# Side-chain substitutions in a minibinder against an MgtE intracellular domain protein

The starting design is a helical minibinder of 65 residues, and its target is a magnesium transporter MgtE intracellular domain-containing protein from Micromonosporaceae. All structures and binding outcomes described here are computed, not measured.

Target sequence: MLPGGMTPVVQLVAIIRNASPRDAAQLLKDMPVDRLPVVTAAMGPGEVARLLWAAPVDFRGALIDALTTEQLLEVLRAQQTNQAVTLLSMLPDERLGVVAESLSDKVVAALLTRLPDSRQAAVLEAMDPAKGFAALSRRYEQEVADSLVRANVEVTFPNGAPNGIVLVQGLGWRIVVAARYGDDGTIALRDAEDGAYRLEANGALSVTNLRPADAVVGHCRELRIQGQAVDAMRWTDTQHDGVLKRILVSLFQ

Starting design: MKTIEELEKSSDPKDRYAFYFLMLHSIILQKHKDSPDYDSRKARIIKAFKKRYGLDAEEYFKELL

Folding the sequences together gives this model.
């Protein structure tokens, strides 16, 4: 066998394809780093994915670095979300921001949730603001849903409902919760009330990261005087879980 | 000066991007709140927002932070 740097690409690819993924990853680890892009360019995304997962963790980064952005995206789109986030977390921050713009908001939200704070900031700074906002919105919706689960109420995600819509049940009551990032309750309350009508629920709750507007608060107060289970609140993090639970208990009357 | 909600709902894309910038950078500042470079980072963000959108991010951050 000639040294790895001397072997024609076709022969290298054939050897790698005939080896187990673990043996193939070791062969790649033993060759000159500048040959990696040439070899991976000759492979499909499924083959590259198998190599990435068979590779020792300390070599996996070098394999990822050898991929073009297009190749990496093909690999990532074929992975389950948790696996994609694991591979993404190995990228340098600048490249991660660029790659993340081409991924679904759900995958980016999951990535941001897993990353340390300093890396989250770097990724968000490298993204188009509209894309970053969309990802943060998906994360916020998940965070509110998680708060509802922690409140020990029955939580359902209605089939076909818009993002952020959750059905909550307790004590014989059905409440639609609408979670919306960047809102003062104006849109979220309307969405919750519309959802309550569609799902034949007893009440509606707006949950937003901004304080409810005065008009929203007044509207909820008027409806509660009429006996309707309607409210709006601010939720920014787990410090507001207690307030959320208290409001739900109040609405379950 | 337009409220945060007026920026979000504006028919002008520039205003909507100002809104996205504010939401994005409020989270970034919160993540760096204990960092030694927090004040310089905040100052850069305020300057960049003024340059791009002609608005004062500090006023919006009073509400968001």
């Amino acid at each position: 066998m000639l040294p790895g740097g001397m072997t024609p690409v076709v022969q290298l690819v054939a050897i790698i394809r005939n080896a187990s993924p673990r043996d193939a990853a070791q062969l790649l680890k033993d060759m000159p780093v500048d040959r990696l892009p040439v070899v991976t360019a000759a492979m499909g995304p499924g083959e590259v994915a198998r190599l990435l997962w068979a590779a020792p963790v300390d070599f996996r980064g070098a394999l990822i670095d050898a991929l073009t952005t297009e190749q990496l995206l093909e690999v990532l789109r074929a992975q389950q979300t948790n696996q994609a986030v694991t591979l993404l977390s190995m990228l340098p921050d600048e490249r991660l921001g660029v790659v993340a713009e081409s991924l679904s908001d759900k995958v980016v939200a999951a990535l941001l949730t897993r990353l340390p704070d300093s890396r989250q900031a770097a990724v968000l700074e490298a993204m188009d603001p509209a894309k970053g906002f969309a990802a943060l919105s998906r994360r916020y919706e998940q965070e509110v849903a998680d708060s509802l689960v922690r409140a020990n109420v029955e939580v359902t995600f209605p089939n076909g409902a818009p993002n952020g819509i959750v059905l909550v049940q307790g004590l014989g009551w059905r409440i639609v919760v609408a979670a919306r990032y960047g809102d003062d309750g104006t849109i979220a309350l309307r969405d919750a009330e519309d959802g309550a009508y569609r799902l034949e629920a007893n009440g509606a709750l707006s949950v937003t990261n901004l304080r409810p507007a005065d008009a929203v608060v007044g509207h909820c107060r008027e409806l509660r005087i009429q006996g309707q289970a309607v409210d709006a609140m601010r939720w920014t993090d787990t410090q507001h879980d207690g307030v959320l639970k208290r409001i739900l208990v109040s609405l379950f009357q | 000066m337009k409220t945060i909600e007026e920026l979000e709902k504006s028919s002008d894309p520039k205003d909507r991007y100002a809104f996205y910038f504010l939401m994005l950078h409020s989270i970034i500042l919160q993540k760096h709140k204990d960092s030694p470079d927090y004040d310089s980072r905040k100052a850069r963000i305020i300057k960049a927002f003024k340059k791009r959108y002609g608005l004062d991010a500090e006023e919006y951050f009073k509400e968001l932070l």

The binder's second helix supplies most of the interface. Its Y17, F19, Y20, M23 and L24 cover a target surface around D128, P129, F133 and Y181, while its I27, I28, K31 and H32 extend across target L136, L124, A121 and D117. Binder E8, K31 and R41 form salt bridges with target R180, D117 and E125, respectively.

## The middle and ends of helix 2

The first round tests L24M, where the binder's leucine rests against target L124, P129 and G132. In this variant, predicted recognition of the target is poorer, and the starting design stays. The model cannot place the variant reliably, so no contacts explain the loss, though flexible methionine may fit the site less well than branched leucine.

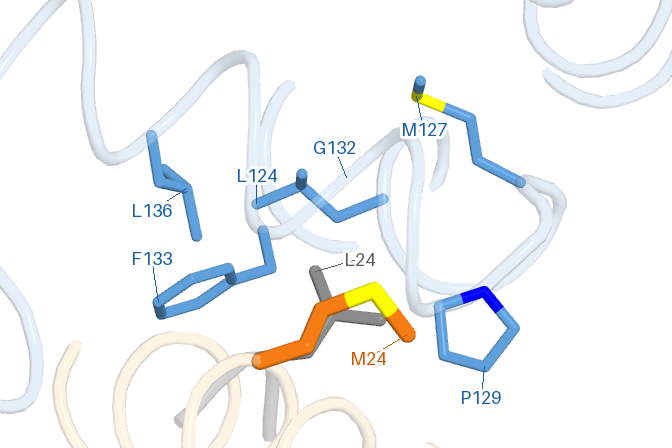
L24M near target L124, P129 and G132, with the old side chain gray, the new one orange and target residues blue. Throughout, dashed lines are the polar contacts of just the one model drawn; the text follows the consensus of the predictions, so the two can differ.

M23R replaces a binder methionine that lies against target F133 and Y181 and shares a backbone hydrogen bond with the latter. The variant's computed affinity seems lower than that of the starting design. No dependable bound arrangement emerges; a charged group is plausibly costly to bury on this aromatic patch.

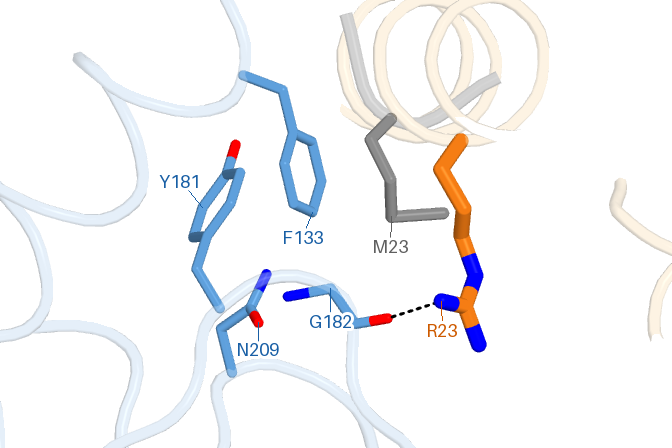
M23R near target F133, Y181 and G182.

H32F changes a histidine at the far end of binder helix 2 that touches target A121. The variant is predicted to be a stronger binder and becomes the best design so far. Phenylalanine reaches target S118 as well as A121, suggesting that a nonpolar ring covers this helical surface better. Elsewhere, binder H25 meets target E125, and binder L24 loses contact with target P129.

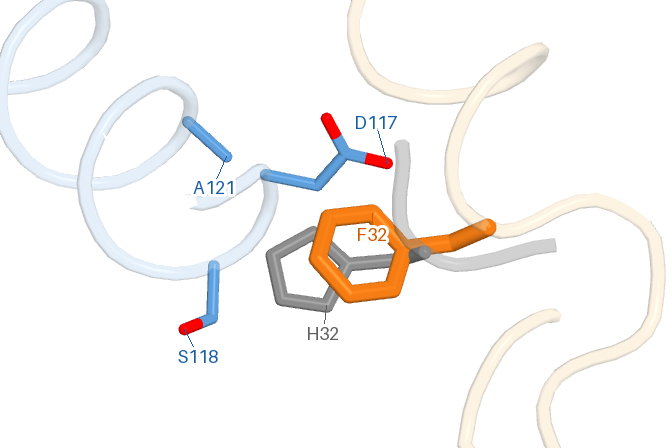
H32F near target D117, S118 and A121.

At the other end of that helix, Y17N replaces a tyrosine that hydrogen bonds to target D128 and lies along D128, P129 and A130. In this model, the substitution appears to leave the binder no better or worse at binding, and it is not kept. Asparagine retains the hydrogen bond without the ring's packing, and binder F19 loses its contacts. New interactions may compensate, including a salt bridge from binder R52 to target D128.

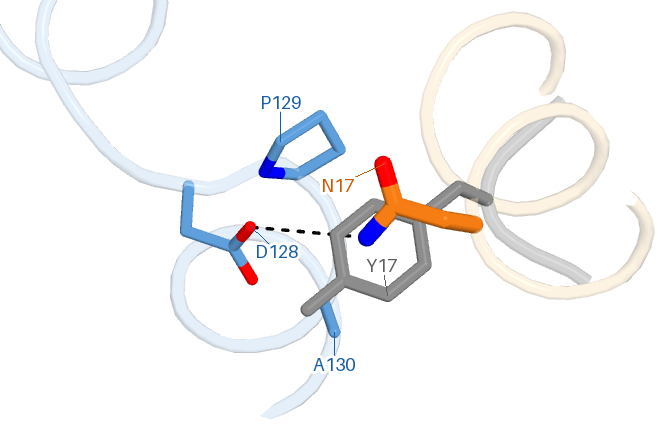
Y17N near target D128, P129 and A130.

## The flanks of helix 2 and neighboring helix 3

H25F alters a helix 2 histidine that leans on target E125. Modelled recognition of the target is far poorer in this variant than in the best design so far. Its position on the target is uncertain, but one possibility is that an acidic neighbor accommodates polar histidine more readily than a hydrocarbon ring.

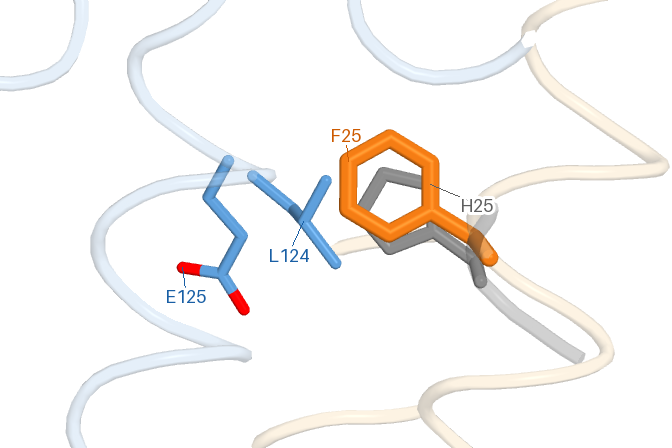
H25F near target L124 and E125.

K42L replaces a lysine in binder helix 3 that has no lasting contact with the target. Predicted affinity seems about the same, and lysine stays. Leucine also makes no consistent contact, which probably explains the indifference.

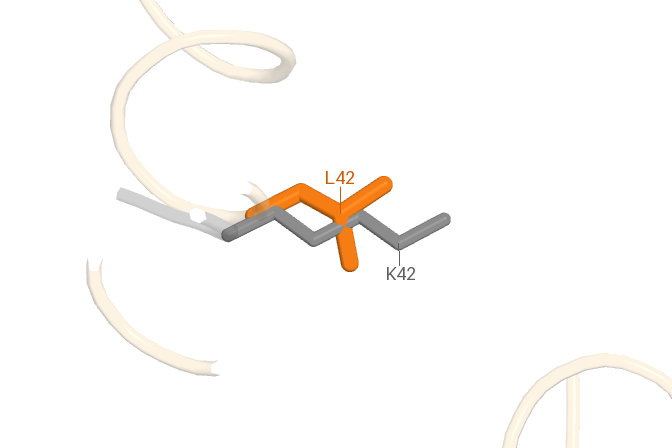
K42L in the binder, with no target residue near enough to draw.

I27H changes a helix 2 isoleucine that, in the best design so far, touches target Y181. The variant is a stronger binder by prediction, and I27H is carried forward with H32F. Histidine sits against target L136 and hydrogen bonds to target R139. Its ring can both pack and accept a hydrogen bond, which likely suits this boundary between nonpolar and charged surface.

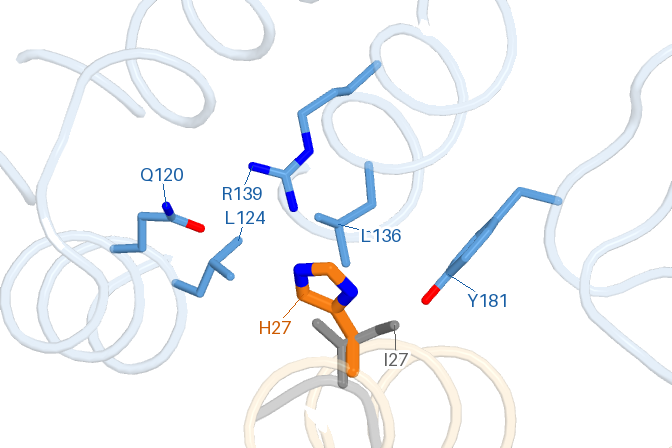
I27H near target L136, R139 and Y181.

## Aromatic residues along helix 2

F19W enlarges a binder ring that contacts target F133 and G182. In the model, this leaves the binder much worse at binding, so phenylalanine remains. Tryptophan keeps F133 but loses G182, perhaps because the bulkier ring cannot settle in the same place. The decline comes even though binder E5 is no longer close to the like-charged target D184.

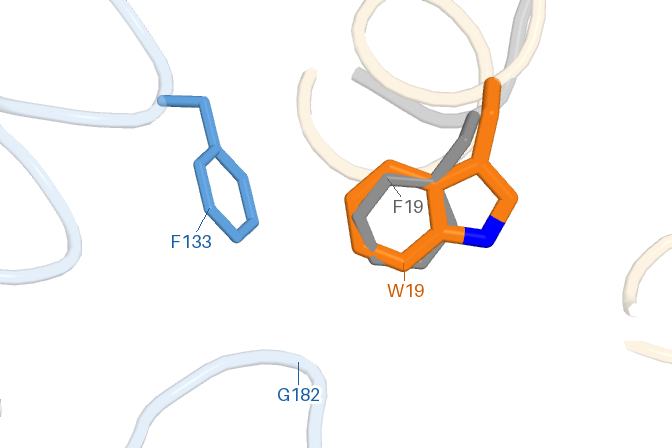
F19W near target F133 and G182.

Y17L revisits the binder tyrosine that hydrogen bonds to target D128 and covers D128 through A130. Predicted recognition is far poorer in this variant. Leucine makes no persistent target contact, and binder F19 slips away from target G182. Since asparagine keeps the hydrogen bond and is tolerated, a polar link to D128 appears more valuable here than hydrophobicity.

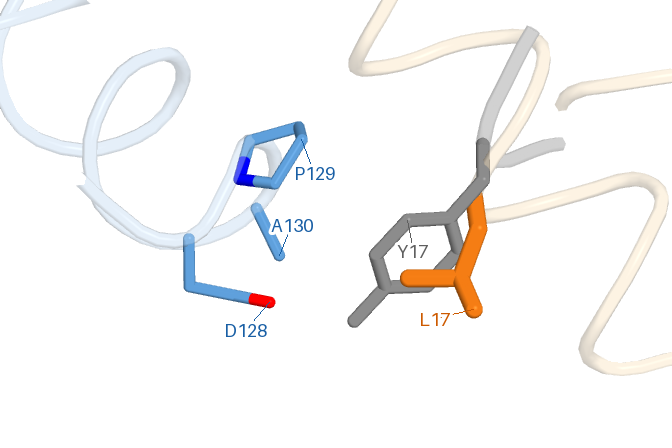
Y17L near target D128, P129 and A130.

Y20H replaces the binder tyrosine lying across target P129, A130 and F133. Compared with the best design so far, the variant's expected affinity is much lower. Histidine touches the same residues, but binder Y17 loses its hydrogen bond to target D128 and its packing against D128 and P129. The larger ring may therefore help to seat its neighbor as well as cover the patch.

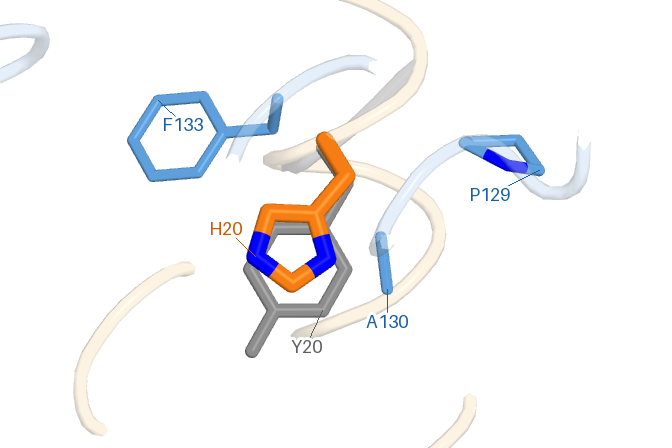
Y20H near target P129, A130 and F133.

F32Y adds a hydroxyl to the binder phenylalanine that now contacts target D117, S118 and A121. The variant is computed to be a weaker binder, and F32 stays. Tyrosine retains only A121, the same contact the original histidine makes. A polar group on the ring seems to hinder a close fit against this helix.

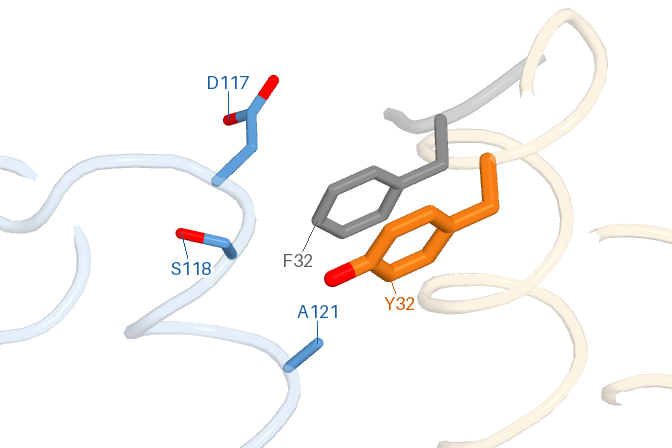
F32Y near target D117, S118 and A121.

## The target surface from D117 to L136

L24R puts a charge where the binder's leucine nestles among target L124, G132 and L136. In this model, binding appears essentially unchanged, and leucine is retained. Arginine hydrogen bonds to the backbone of target L124 and M127 and runs alongside L124 and E125. Target E125 also gains contact with binder I28 but loses a salt bridge with binder R44, so gains and losses may roughly cancel.

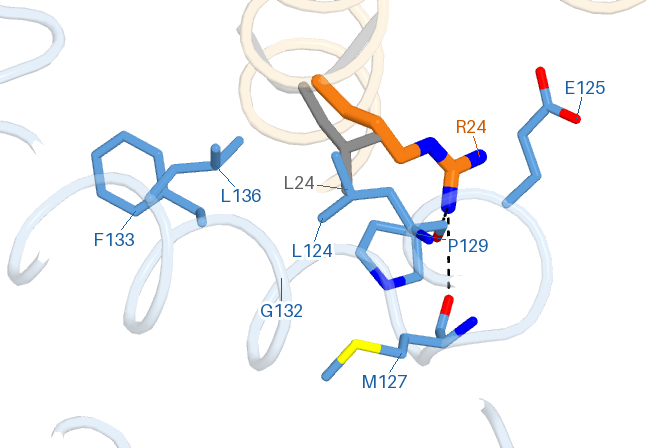
L24R near target L124, E125, M127 and L136.

L24Q exchanges the same leucine, with the same contacts, for a neutral amide. Computed recognition of the target is far poorer. Glutamine hydrogen bonds to the backbone of target L124 and touches L124 and L136, but not G132. It may sacrifice leucine's nonpolar fit without having the reach that lets arginine compensate.

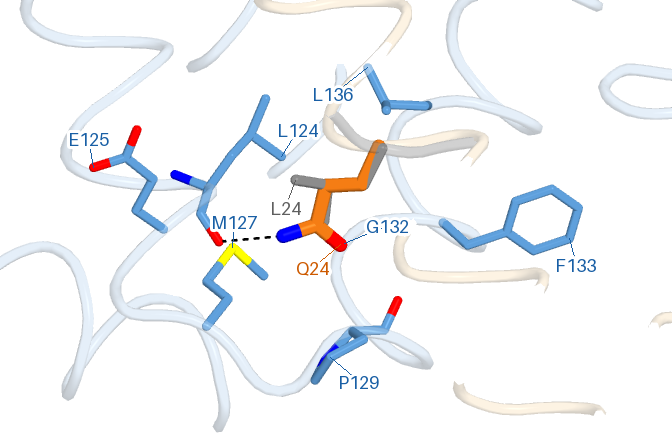
L24Q near target L124, G132 and L136.

K31L removes a helix 2 lysine that rests on target D117 and forms a salt bridge with it, while lying near the positive target R139. Predicted affinity seems higher than that of the best design so far, and K31L joins H32F and I27H. Leucine packs against target D117 and Q120, and this packing, with relief of the repulsion, plausibly outweighs the lost salt bridge. Among other shifts, binder E8 pairs with target R180, while binder R44 parts from target E125.

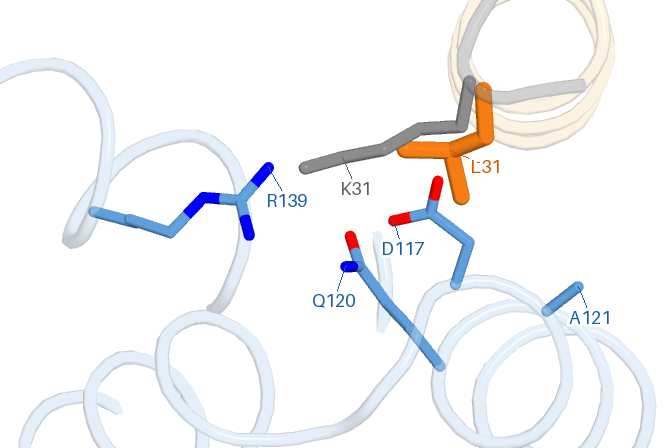
K31L near target D117, Q120 and R139.

L24Y introduces a ring where the binder's leucine now contacts target L124, P129, G132, F133 and L136. The substitution appears to leave the modelled binder far worse at binding and is not kept. Tyrosine hydrogen bonds to the backbone of target L124 and M127 but loses F133 and L136. Arginine is tolerated with the same backbone partners, so the rigid ring's shape may be the difficulty.

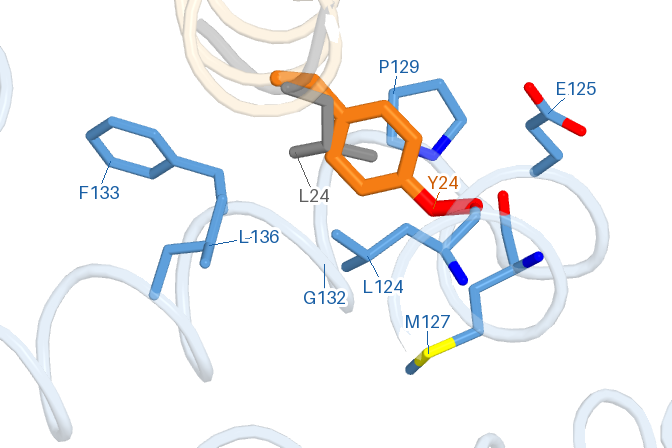
L24Y near target L124, M127, F133 and L136.

## The binder's loop and helix 1

P36D changes a binder loop proline that has no stable contact with the target. Predicted recognition is intact but no better, so proline stays. Aspartate likewise finds no regular partner, consistent with a position outside the interface.

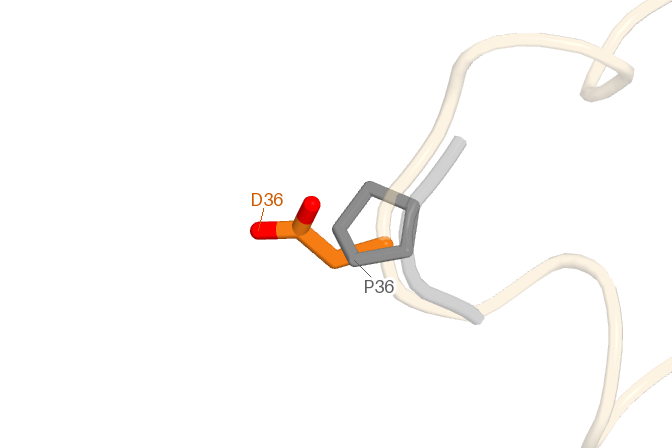
P36D in the binder, with no target residue near enough to draw.

K9Y replaces a helix 1 lysine that touches target I187 and sits near the like-charged target R190. The variant's computed affinity seems about equal to that of the best design so far, and lysine is kept. Tyrosine preserves the I187 contact, removes the charge and hydrogen bonds to target R180. The contacts do not explain why this brings no gain.

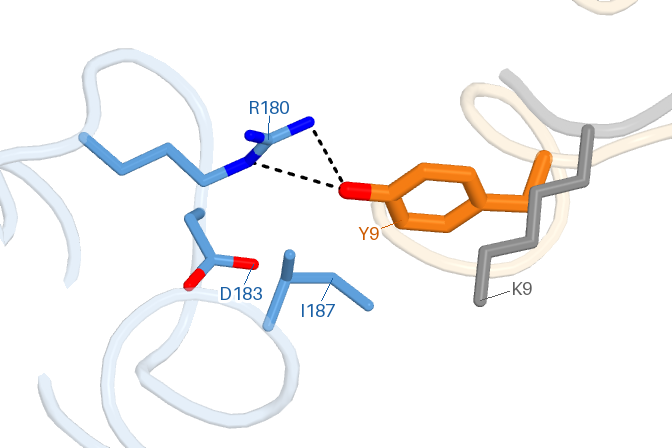
K9Y near target R180, D183 and I187.

## The whole interface

The best design overall carries I27H, K31L and H32F. It is predicted to bind far better than the starting design, and its interface is modelled with confidence.

Final design: MKTIEELEKSSDPKDRYAFYFLMLHSHILQLFKDSPDYDSRKARIIKAFKKRYGLDAEEYFKELL

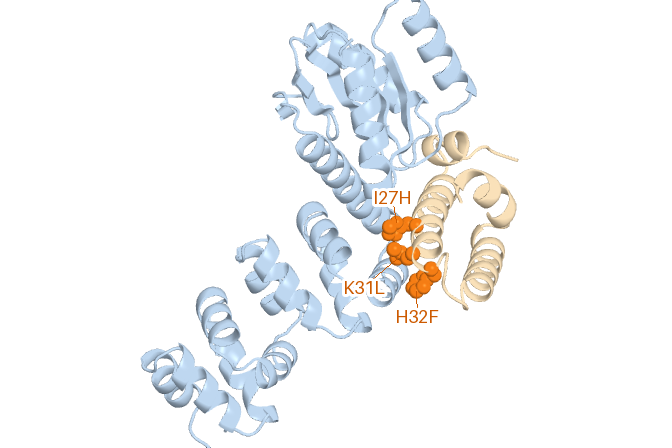
The final complex, with the target pale blue, the binder pale orange and the side chains changed by I27H, K31L and H32F as orange spheres.

The predictions favor a binder whose second helix combines closely fitting nonpolar side chains with a few well-placed polar ones. Around target P129 and F133, they favor binder F19, Y20, M23 and L24, together with a side chain at position 17 that can hydrogen bond to target D128. Farther along, they favor histidine at 27 to span target L136 and R139, uncharged leucine at 31 against target D117 and Q120, and phenylalanine at 32 over target S118 and A121.

The same predictions argue against a larger ring at binder position 19, histidine at 20, arginine at 23, a polar ring at 32, and purely nonpolar replacements at 17 and 25. At position 24, arginine is tolerated but methionine, glutamine and tyrosine are not, so an added hydrogen bond is no assurance of better predicted binding. The substitutions tried at 9, 36 and 42 make little difference, and the predicted gains come from matching the far end of helix 2 to the target surface around D117, A121 and R139.